# Substitutions in a nanobody against biphenyl 2,3-dioxygenase

A methionine in a surface loop is the most distinctive residue of this site, offering a flexible, nonpolar side chain beside strands that carry valine and threonines. The target is an Actinomycetes protein annotated as biphenyl 2,3-dioxygenase, possibly one domain of it, and the binder is a nanobody. Every structure and change in binding described here is computed, not measured.

Target sequence: MKKLVPAFLAACAALSLTACSSDAGASSDEPAVVIEVKNMAYTPASVTIEKGQTVEWKFDDSGLPHDVVGNGDLDGKLKSELLTEGTFSYTFDDAGTFTYHCTPHPMMVGTVIVQ

Starting nanobody: QVQLVESGGGLVQAGGSLRLSCAASGRTIDGYFMGWYRQAPGKQRELVAAILPDDWKGYGDFVKGRFTISRGNAKNTVYLQMNSLSVEDTAVYYCAAVRASDIILGSYEESAWAYWGQGTQVTVSS

The two are predicted to dock like this:
């Protein structure tokens, strides 16, 4: 059984030092999940991500302000400004089940499950 | 599967108090959203209170600080302490549950809940 893997690795190493940084998981700029903040809700209400992944909240509720404020272990850590538009992002480094709420709308809640 | 059994309902005089209990079985409620709903005759079922897996609590606007939701993890039970009751609080009270990973809606719509109890009647006399 011939494995083509060694030829791939050798070609990558032969190019230069710059190749070693291209896929090192440095793409933290792109969120794993986008959550819509609209209609007095976070949609999806529950998302599952892996450790080190980033969630982005996109605010668009016709000028009604919302935020994202973590509960429990995220208290004092997950906290956006009050926003009527734009986005807020947070990178989750620890495994667990985390909930959050909207400060002016405390019944407006969401869940992030980190594996 | 989760099974929910409400208790603690009954007849109470206006201004009085009741404590409702919702005993869960089949699974521990640690990772569940738990809630209390009520339905008066001829009305839609409405959210009274919700408690999240990390103990965050929310209340319907009509509660106005009179009710408190809590959970007793050692007894796998959720409680609703109801104080300063009035005739308008007369209803069947239902316990509801959904696993945090299974919740689809970011609001407390009735359809978001996977498990329901049979209800307990609360009647407030003037």
């Amino acid at each position: 059984m011939k494995k083509l893997v060694p030829a791939f690795l050798a070609a990558c190493a032969a190019l230069s030092l710059t190749a070693c940084s291209s896929d090192a998981g440095a793409s933290s700029d792109e969120p794993a999940v986008v959550i819509e903040v609209k209609n007095m809700a976070y949609t999806p209400a529950s998302v599952t991500i892996e450790k080190g992944q980033t969630v982005e909240w996109k605010f668009d509720d016709s000028g009604l302000p919302h935020d994202v404020v973590g509960n429990g272990d995220l208290d004092g850590k997950l906290k956006s400004e009050l926003l009527t538009e734009g986005t807020f992002s947070y990178t989750f480094d620890d495994a667990g089940t985390f909930t959050y709420h909207c400060t002016p709308h405390p019944m407006m809640v969401g869940t992030v499950i980190v594996q | 599967q989760v099974q929910l059994v409400e208790s603690g309902g009954g007849l109470v005089q206006a201004g009085g108090s009741l404590r409702l209990s919702c005993a869960a079985s089949g699974r521990t409620i640690d990772g569940y959203f738990m809630g209390w709903y009520r339905q008066a005759p001829g009305k839609q079922r409405e959210l009274v209170a919700a408690i999240l897996p990390d103990d965050w609590k929310g209340y319907g606007d009509f509660v106005k600080g009179r009710f408190t939701i809590s959970r007793g993890n050692a007894k796998n039970t959720v409680y609703l302490q109801m104080n300063s009751l009035s005739v308008e609080d007369t209803a069947v009270y239902y316990c509801a549950a959904v696993r945090a990973s299974d919740i689809i809606l970011g609001s407390y719509e009735e359809s978001a809940w996977a498990y329901w109890g049979q209800g307990t009647q609360v009647t407030v006399s003037s």

Numbering runs sequentially along each chain, not by an antibody scheme. In the starting model, that methionine, Met107, meets the binder's framework Leu47 and CDR3 Tyr108. The binder's Tyr108, Phe33 and Leu52 gather around target Val109. In CDR2, Leu52 and Asp54 cover target Thr99, while Trp56 rests against target Asn71, His101 and Pro106. Each step is compared with the template, the best design up to that point.

## Step 1: A100S and Y108Q

The variant carrying A100S and Y108Q shows a predicted loss of affinity. In the template's CDR3, Ala100 hydrogen-bonds through its backbone to target Ser46, and Tyr108 lies against target Met107 and Val109. The variant cannot be placed reliably, so its contacts do not reveal which substitution is responsible. Neither is kept.

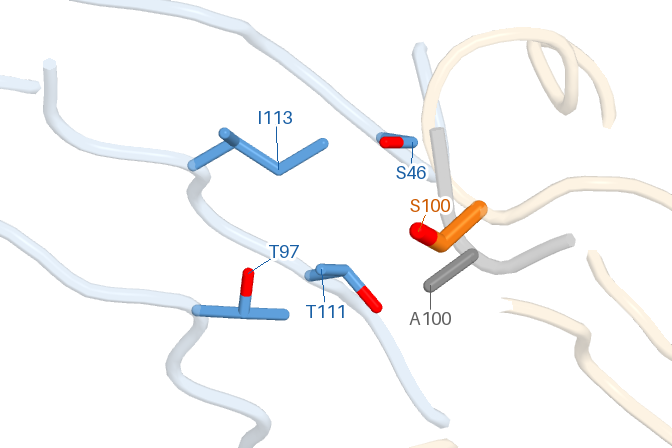
A100S, with the old side chain in gray, the new one in orange, and target Ser46, Thr97, Thr111 and Ile113 in blue. Here and below, any dashes link polar atoms that lie close in one sampled model; the discussion ignores those that don't recur across predictions.

## Step 2: L105I

According to the structural model, L105I increases binding. Both side chains at this CDR3 position only graze target Ala45, but contacts appear elsewhere: binder Pro53 meets target Thr97, binder Trp56 hydrogen-bonds to target Asn71, and the backbone of binder Gly106 bonds with that of target Val109. Isoleucine branches closer to the backbone than leucine and may favor a better-fitting loop shape. L105I enters the template.

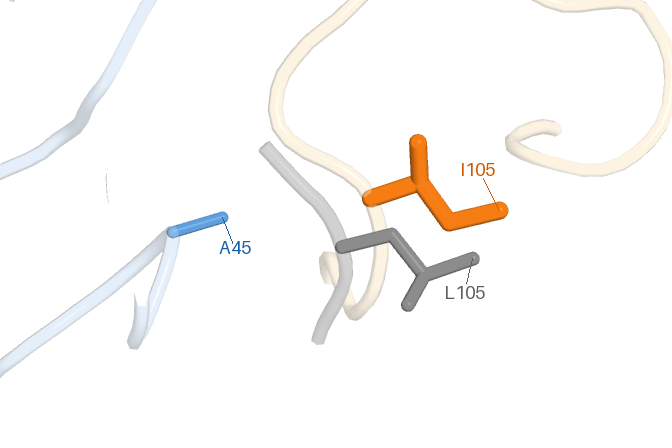
L105I beside target Ala45.

## Step 3: Y59D

If Y59D were made, binding would probably be severely compromised. Tyr59 in CDR2 only brushes target Met107, and the aspartate variant has no dependable pose. So light a contact does not explain the loss, though the ring may support neighboring binder residues in a way a small, charged group cannot. Tyr59 stays.

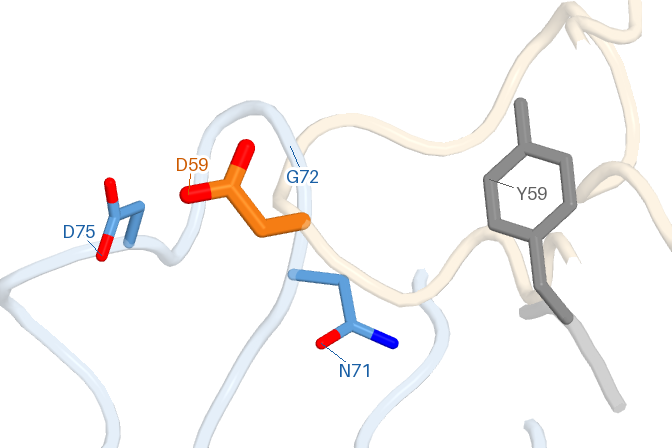
Y59D laid onto the template's pose, with target Asn71, Gly72 and Asp75.

## Step 4: F33H

F33H leaves the nanobody a weaker binder in the prediction. In the current template, Phe33 of CDR1 rests on target Thr99. Histidine instead hydrogen-bonds to target Thr111, and binder Pro53 loses touch with target Thr97. A new hydrogen bond need not repay lost packing, since polar groups must give up water to form it. The template is unchanged.

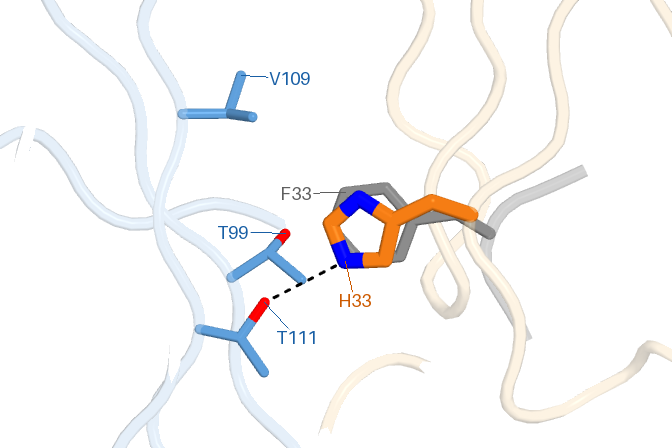
F33H with target Thr99, Val109 and Thr111.

## Step 5: G106I

The G106I variant loses predicted affinity. Gly106 in CDR3 shares a backbone hydrogen bond with target Val109, which isoleucine exchanges for packing against target Ala45 and Val109. Binder Trp56 switches its hydrogen bond from target Asn71 to the Pro106 backbone, and binder Tyr108 leaves target Val109 while bonding to the Met107 backbone. Glycine, having no side chain, probably lets the two backbones approach closely, and it is retained.

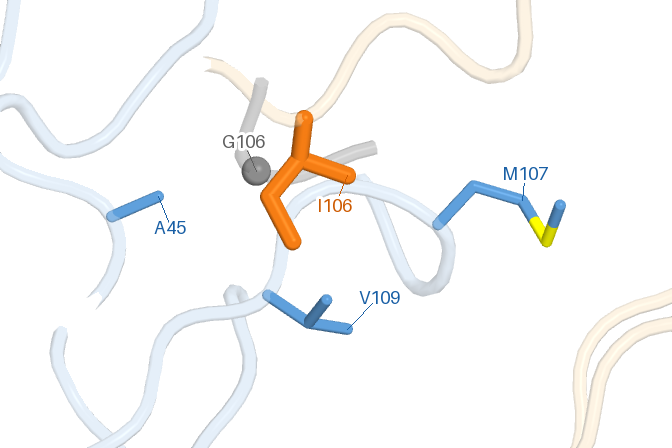
G106I with target Ala45, Met107 and Val109.

## Step 6: S101Y and I105T

In the model, S101Y with I105T sharply decreases binding. Both CDR3 positions start with only glancing contacts, Ser101 with target Ser46 and Ile113, and Ile105 with target Ala45. No convincing complex emerges for the variant. Added bulk at 101 or added polarity at 105 could disturb the loop, but the effects cannot be separated. Both are dropped.

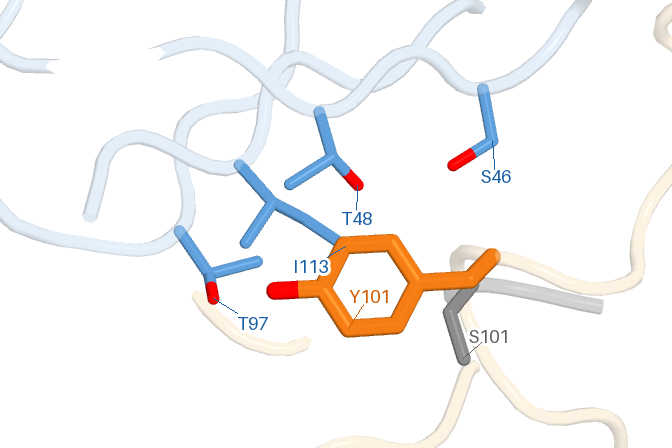
S101Y laid onto the template's pose, with target Ser46, Thr48, Thr97 and Ile113.

## Step 7: G106I and S107W

Making G106I and S107W together would probably weaken binding greatly. In the template's CDR3, Gly106 bonds to the backbone of target Val109, and Ser107 skims target Met107 and Val109. The variant's placement is uncertain. Because G106I alone costs less, tryptophan appears to add a penalty in this combination, perhaps through crowding. The template keeps both small residues.

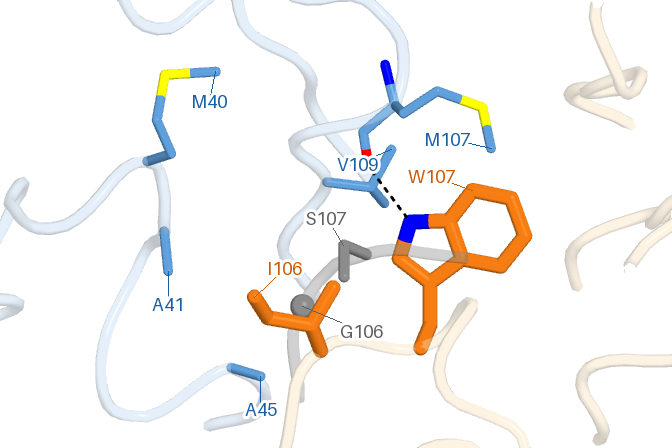
G106I and S107W with target Met40, Ala41, Ala45, Met107 and Val109.

## Step 8: D54T

D54T is predicted to leave a much weaker binder. Asp54 in CDR2 sits against target Thr99 and hydrogen-bonds to both its backbone and its side chain. With threonine, the model finds no reliable arrangement. A carboxylate can accept bonds from a backbone amide and a hydroxyl at once, a geometry that threonine probably cannot reproduce. Asp54 remains.

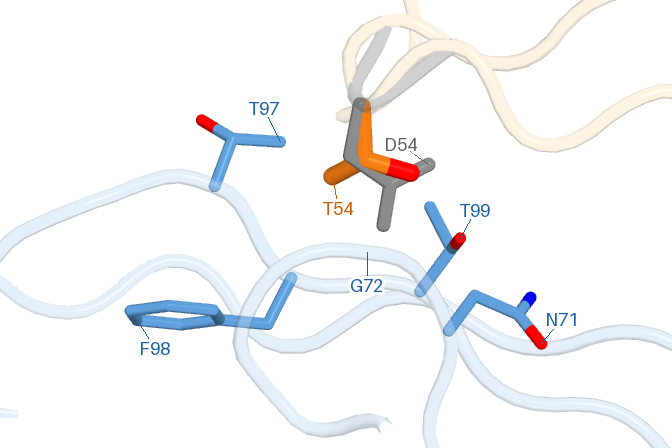
D54T laid onto the template's pose, with target Asn71, Gly72, Thr97, Phe98 and Thr99.

## Step 9: Y108Q

The Y108Q variant roughly matches the template in predicted affinity. Tyrosine at this CDR3 position contacts target Met107 and Val109, whereas glutamine keeps only Met107. The contacts gained in step 2 disappear, perhaps offset by hydrogen bonds from binder Trp56 to the target's Pro106 backbone and between the backbones of binder Ile104 and target Ala45.

Y108Q is not adopted. Its neutrality makes A100S the likelier cause of the loss in step 1, although that step uses a different template.

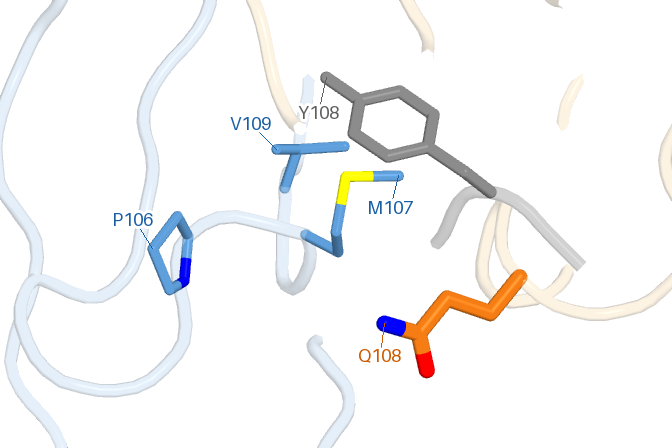
Y108Q with target Pro106, Met107 and Val109.

## Step 10: F33N

According to the model, F33N greatly decreases binding. The CDR1 ring's contact with target Thr99 is gone, asparagine finds no lasting partner, and binder Pro53 again parts from target Thr97. Phenylalanine thus ranks above histidine, with asparagine lower still, suggesting that this position benefits from both size and nonpolar surface. Phe33 stays.

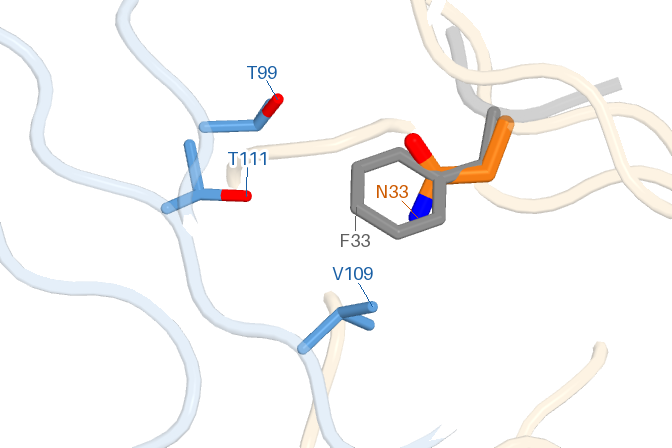
F33N with target Thr99, Val109 and Thr111.

## Step 11: W56R and Y108Q

If W56R and Y108Q were made, binding would probably suffer badly. Trp56 in CDR2 hydrogen-bonds to target Asn71 and lies against it, His101 and Pro106, while CDR3 Tyr108 covers target Met107 and Val109. The variant yields no trustworthy pose. Since Y108Q alone is neutral on this template, suspicion falls on arginine, whose flexible, charged chain may replace a rigid ring poorly. Neither is carried forward.

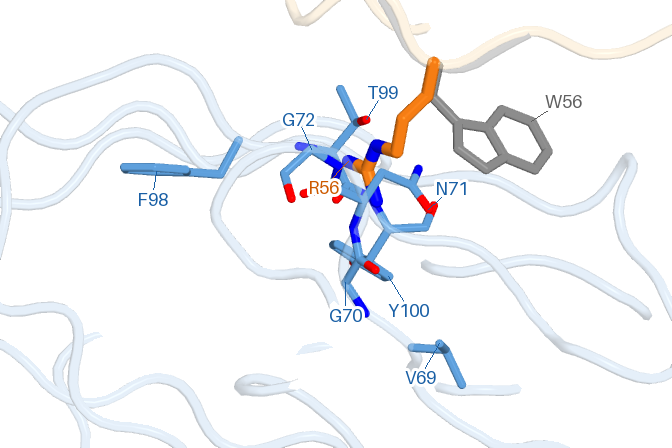
W56R laid onto the template's pose, with nearby target residues including Asn71, Gly72 and Thr99.

## Step 12: I103L and I104M

I103L with I104M leaves a weaker predicted binder. In CDR3, Ile103 only grazes target Ala45 and Ser46, whereas leucine settles against Ala45 and pairs its backbone with that of Ser46. Binder position 104 stays at the fringe of target Ala45. Meanwhile, binder Pro53 loses target Thr97, and binder Trp56 loses its hydrogen bond to target Asn71. The local gain may come at CDR2's expense, and the pair is set aside.

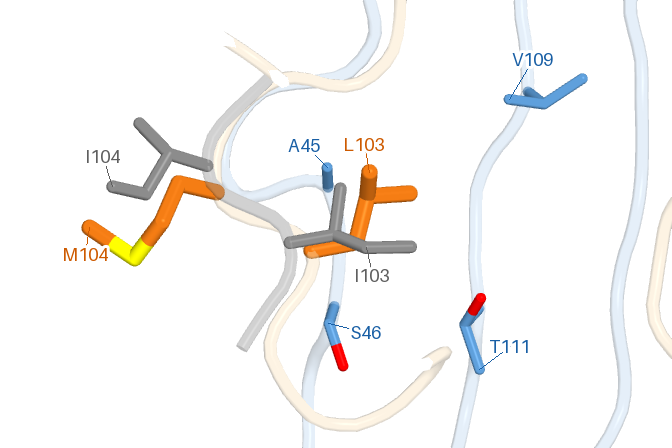
I103L and I104M with target Ala45, Ser46, Val109 and Thr111.

## Step 13: W56Y

The W56Y variant gains predicted affinity. Like tryptophan, tyrosine at this CDR2 position lies against target Asn71 and His101. It gives up the hydrogen bond to target Asn71 and the packing on Pro106, but bonds to the Pro106 backbone and reaches target Val109. The smaller ring may fit better while presenting its hydroxyl to a backbone carbonyl. W56Y joins L105I in the template.

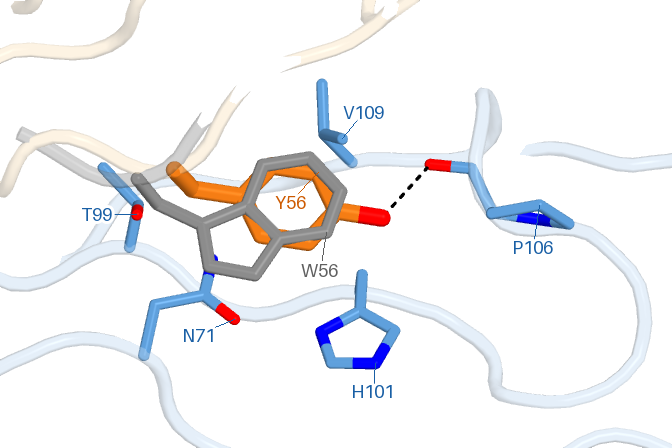
W56Y with target Asn71, Thr99, His101, Pro106 and Val109.

## Step 14: I104L

In the model, I104L leaves binding essentially unaffected. Either side chain at this CDR3 position makes only marginal contact with target Ala45, so exchanging one isomer for the other plausibly changes little. The template keeps Ile104.

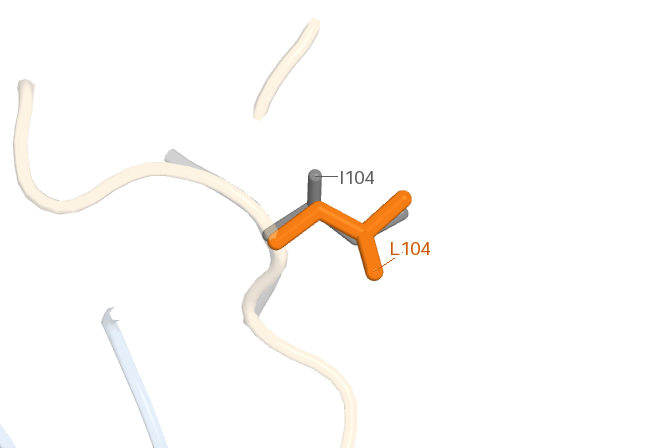
I104L, with no target residue close enough to be drawn.

## Step 15: A100W

Introducing A100W would probably compromise binding severely. Ala100 in CDR3 uses its backbone to hydrogen-bond to target Ser46, and the tryptophan variant cannot be positioned with confidence. Where the backbone comes this close to the target, there may be no room for a double ring. Ala100 is retained.

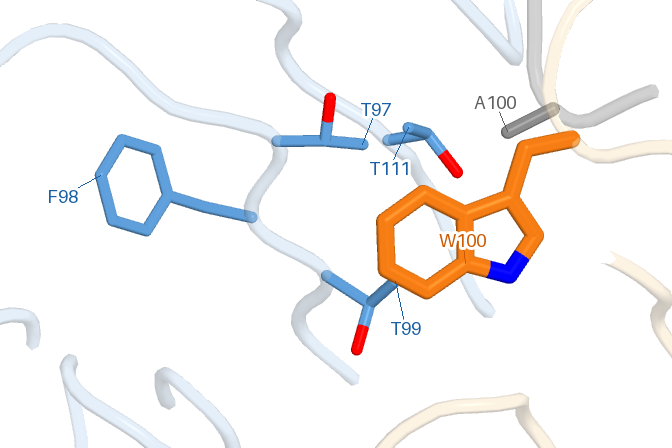
A100W with target Thr97, Phe98, Thr99 and Thr111.

## Step 16: L52F

L52F is expected to leave a far weaker binder. Leu52 in CDR2 contacts target Thr99 and Val109. Phenylalanine also reaches target Asn71 and His101, but the pose shifts. Binder Phe33 and Pro53 move onto target Thr99, with Pro53 leaving Thr97. Binder Asp54 now meets target Gly72 and loses both its packing on Thr99 and its bond to that residue's backbone. The ring seems to act as a wedge, adding contacts while displacing more valuable ones. Leu52 stays.

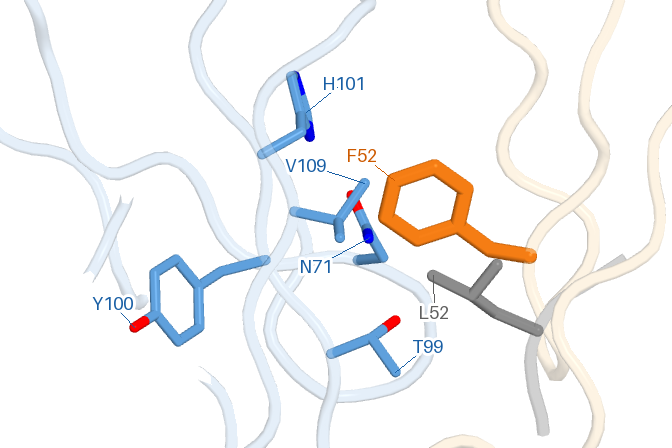
L52F with target Asn71, Thr99, Tyr100, His101 and Val109.

## Step 17: I104L and Y108F

The variant with I104L and Y108F shows a predicted gain in affinity. In CDR3, position 104 still only brushes target Ala45. Tyr108 contacts just target Met107 in the current template, whereas phenylalanine covers both Met107 and Val109. As I104L alone is neutral, Y108F probably supplies the gain, perhaps because a ring without a hydroxyl sits more easily on these nonpolar side chains. Both are kept.

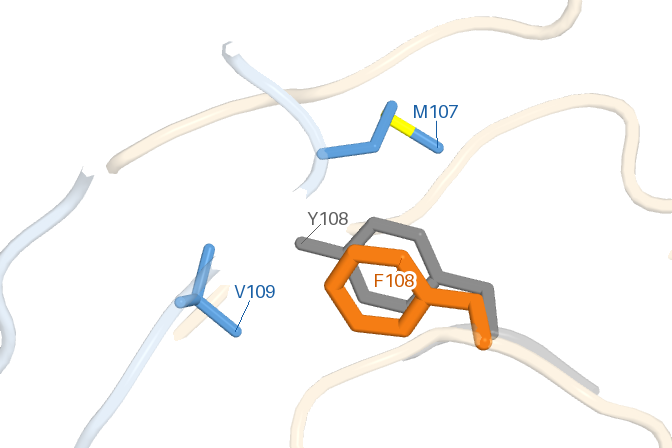
Y108F with target Met107 and Val109.

## The final design: W56Y, I104L, L105I and Y108F

The variant from step 17 ranks best overall, with far better predicted binding than the start and a confidently modelled interface.

Final nanobody: QVQLVESGGGLVQAGGSLRLSCAASGRTIDGYFMGWYRQAPGKQRELVAAILPDDYKGYGDFVKGRFTISRGNAKNTVYLQMNSLSVEDTAVYYCAAVRASDILIGSFEESAWAYWGQGTQVTVSS

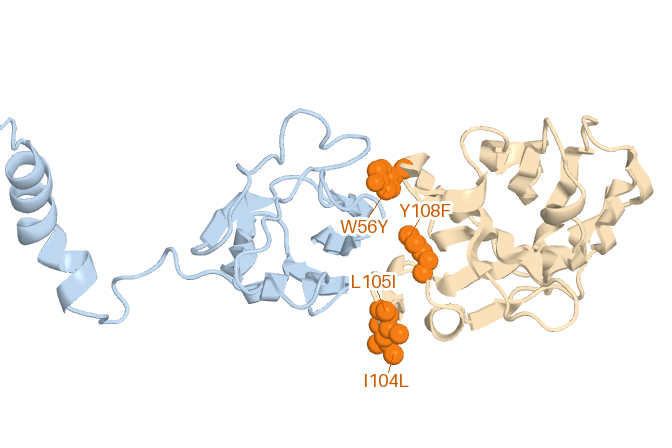
The whole final complex, with the target in pale blue, the binder in pale orange and the side chains that differ from the start as orange spheres.

## What this target wants from a binder

In CDR2, the predictions favor leucine at 52 against target Thr99 and Val109, and aspartate at 54 to hydrogen-bond with Thr99. Binder position 56 suits an aromatic ring, with tyrosine the best of those tried, lying against target Asn71, His101 and Val109 and bonding to the Pro106 backbone.

In CDR3, they favor alanine at 100 and glycine at 106, small residues whose backbones bond to target Ser46 and Val109 respectively. Binder position 108 tolerates glutamine but appears to do best with phenylalanine, which covers target Val109 and shares Met107 with framework Leu47. The binder's Phe33, Tyr59 and Ile105 are also preferred despite light or variable contacts, while 104 accepts leucine or isoleucine.

The predictions disfavor extra bulk at binder positions 52, 100, 106 and probably 107, smaller polar replacements for the rings at 33 and 59, loss of the carboxylate at 54, and probably arginine at 56. They also argue against adding contacts at the cost of the hydrogen bonds to the backbone of target Thr99 and Val109.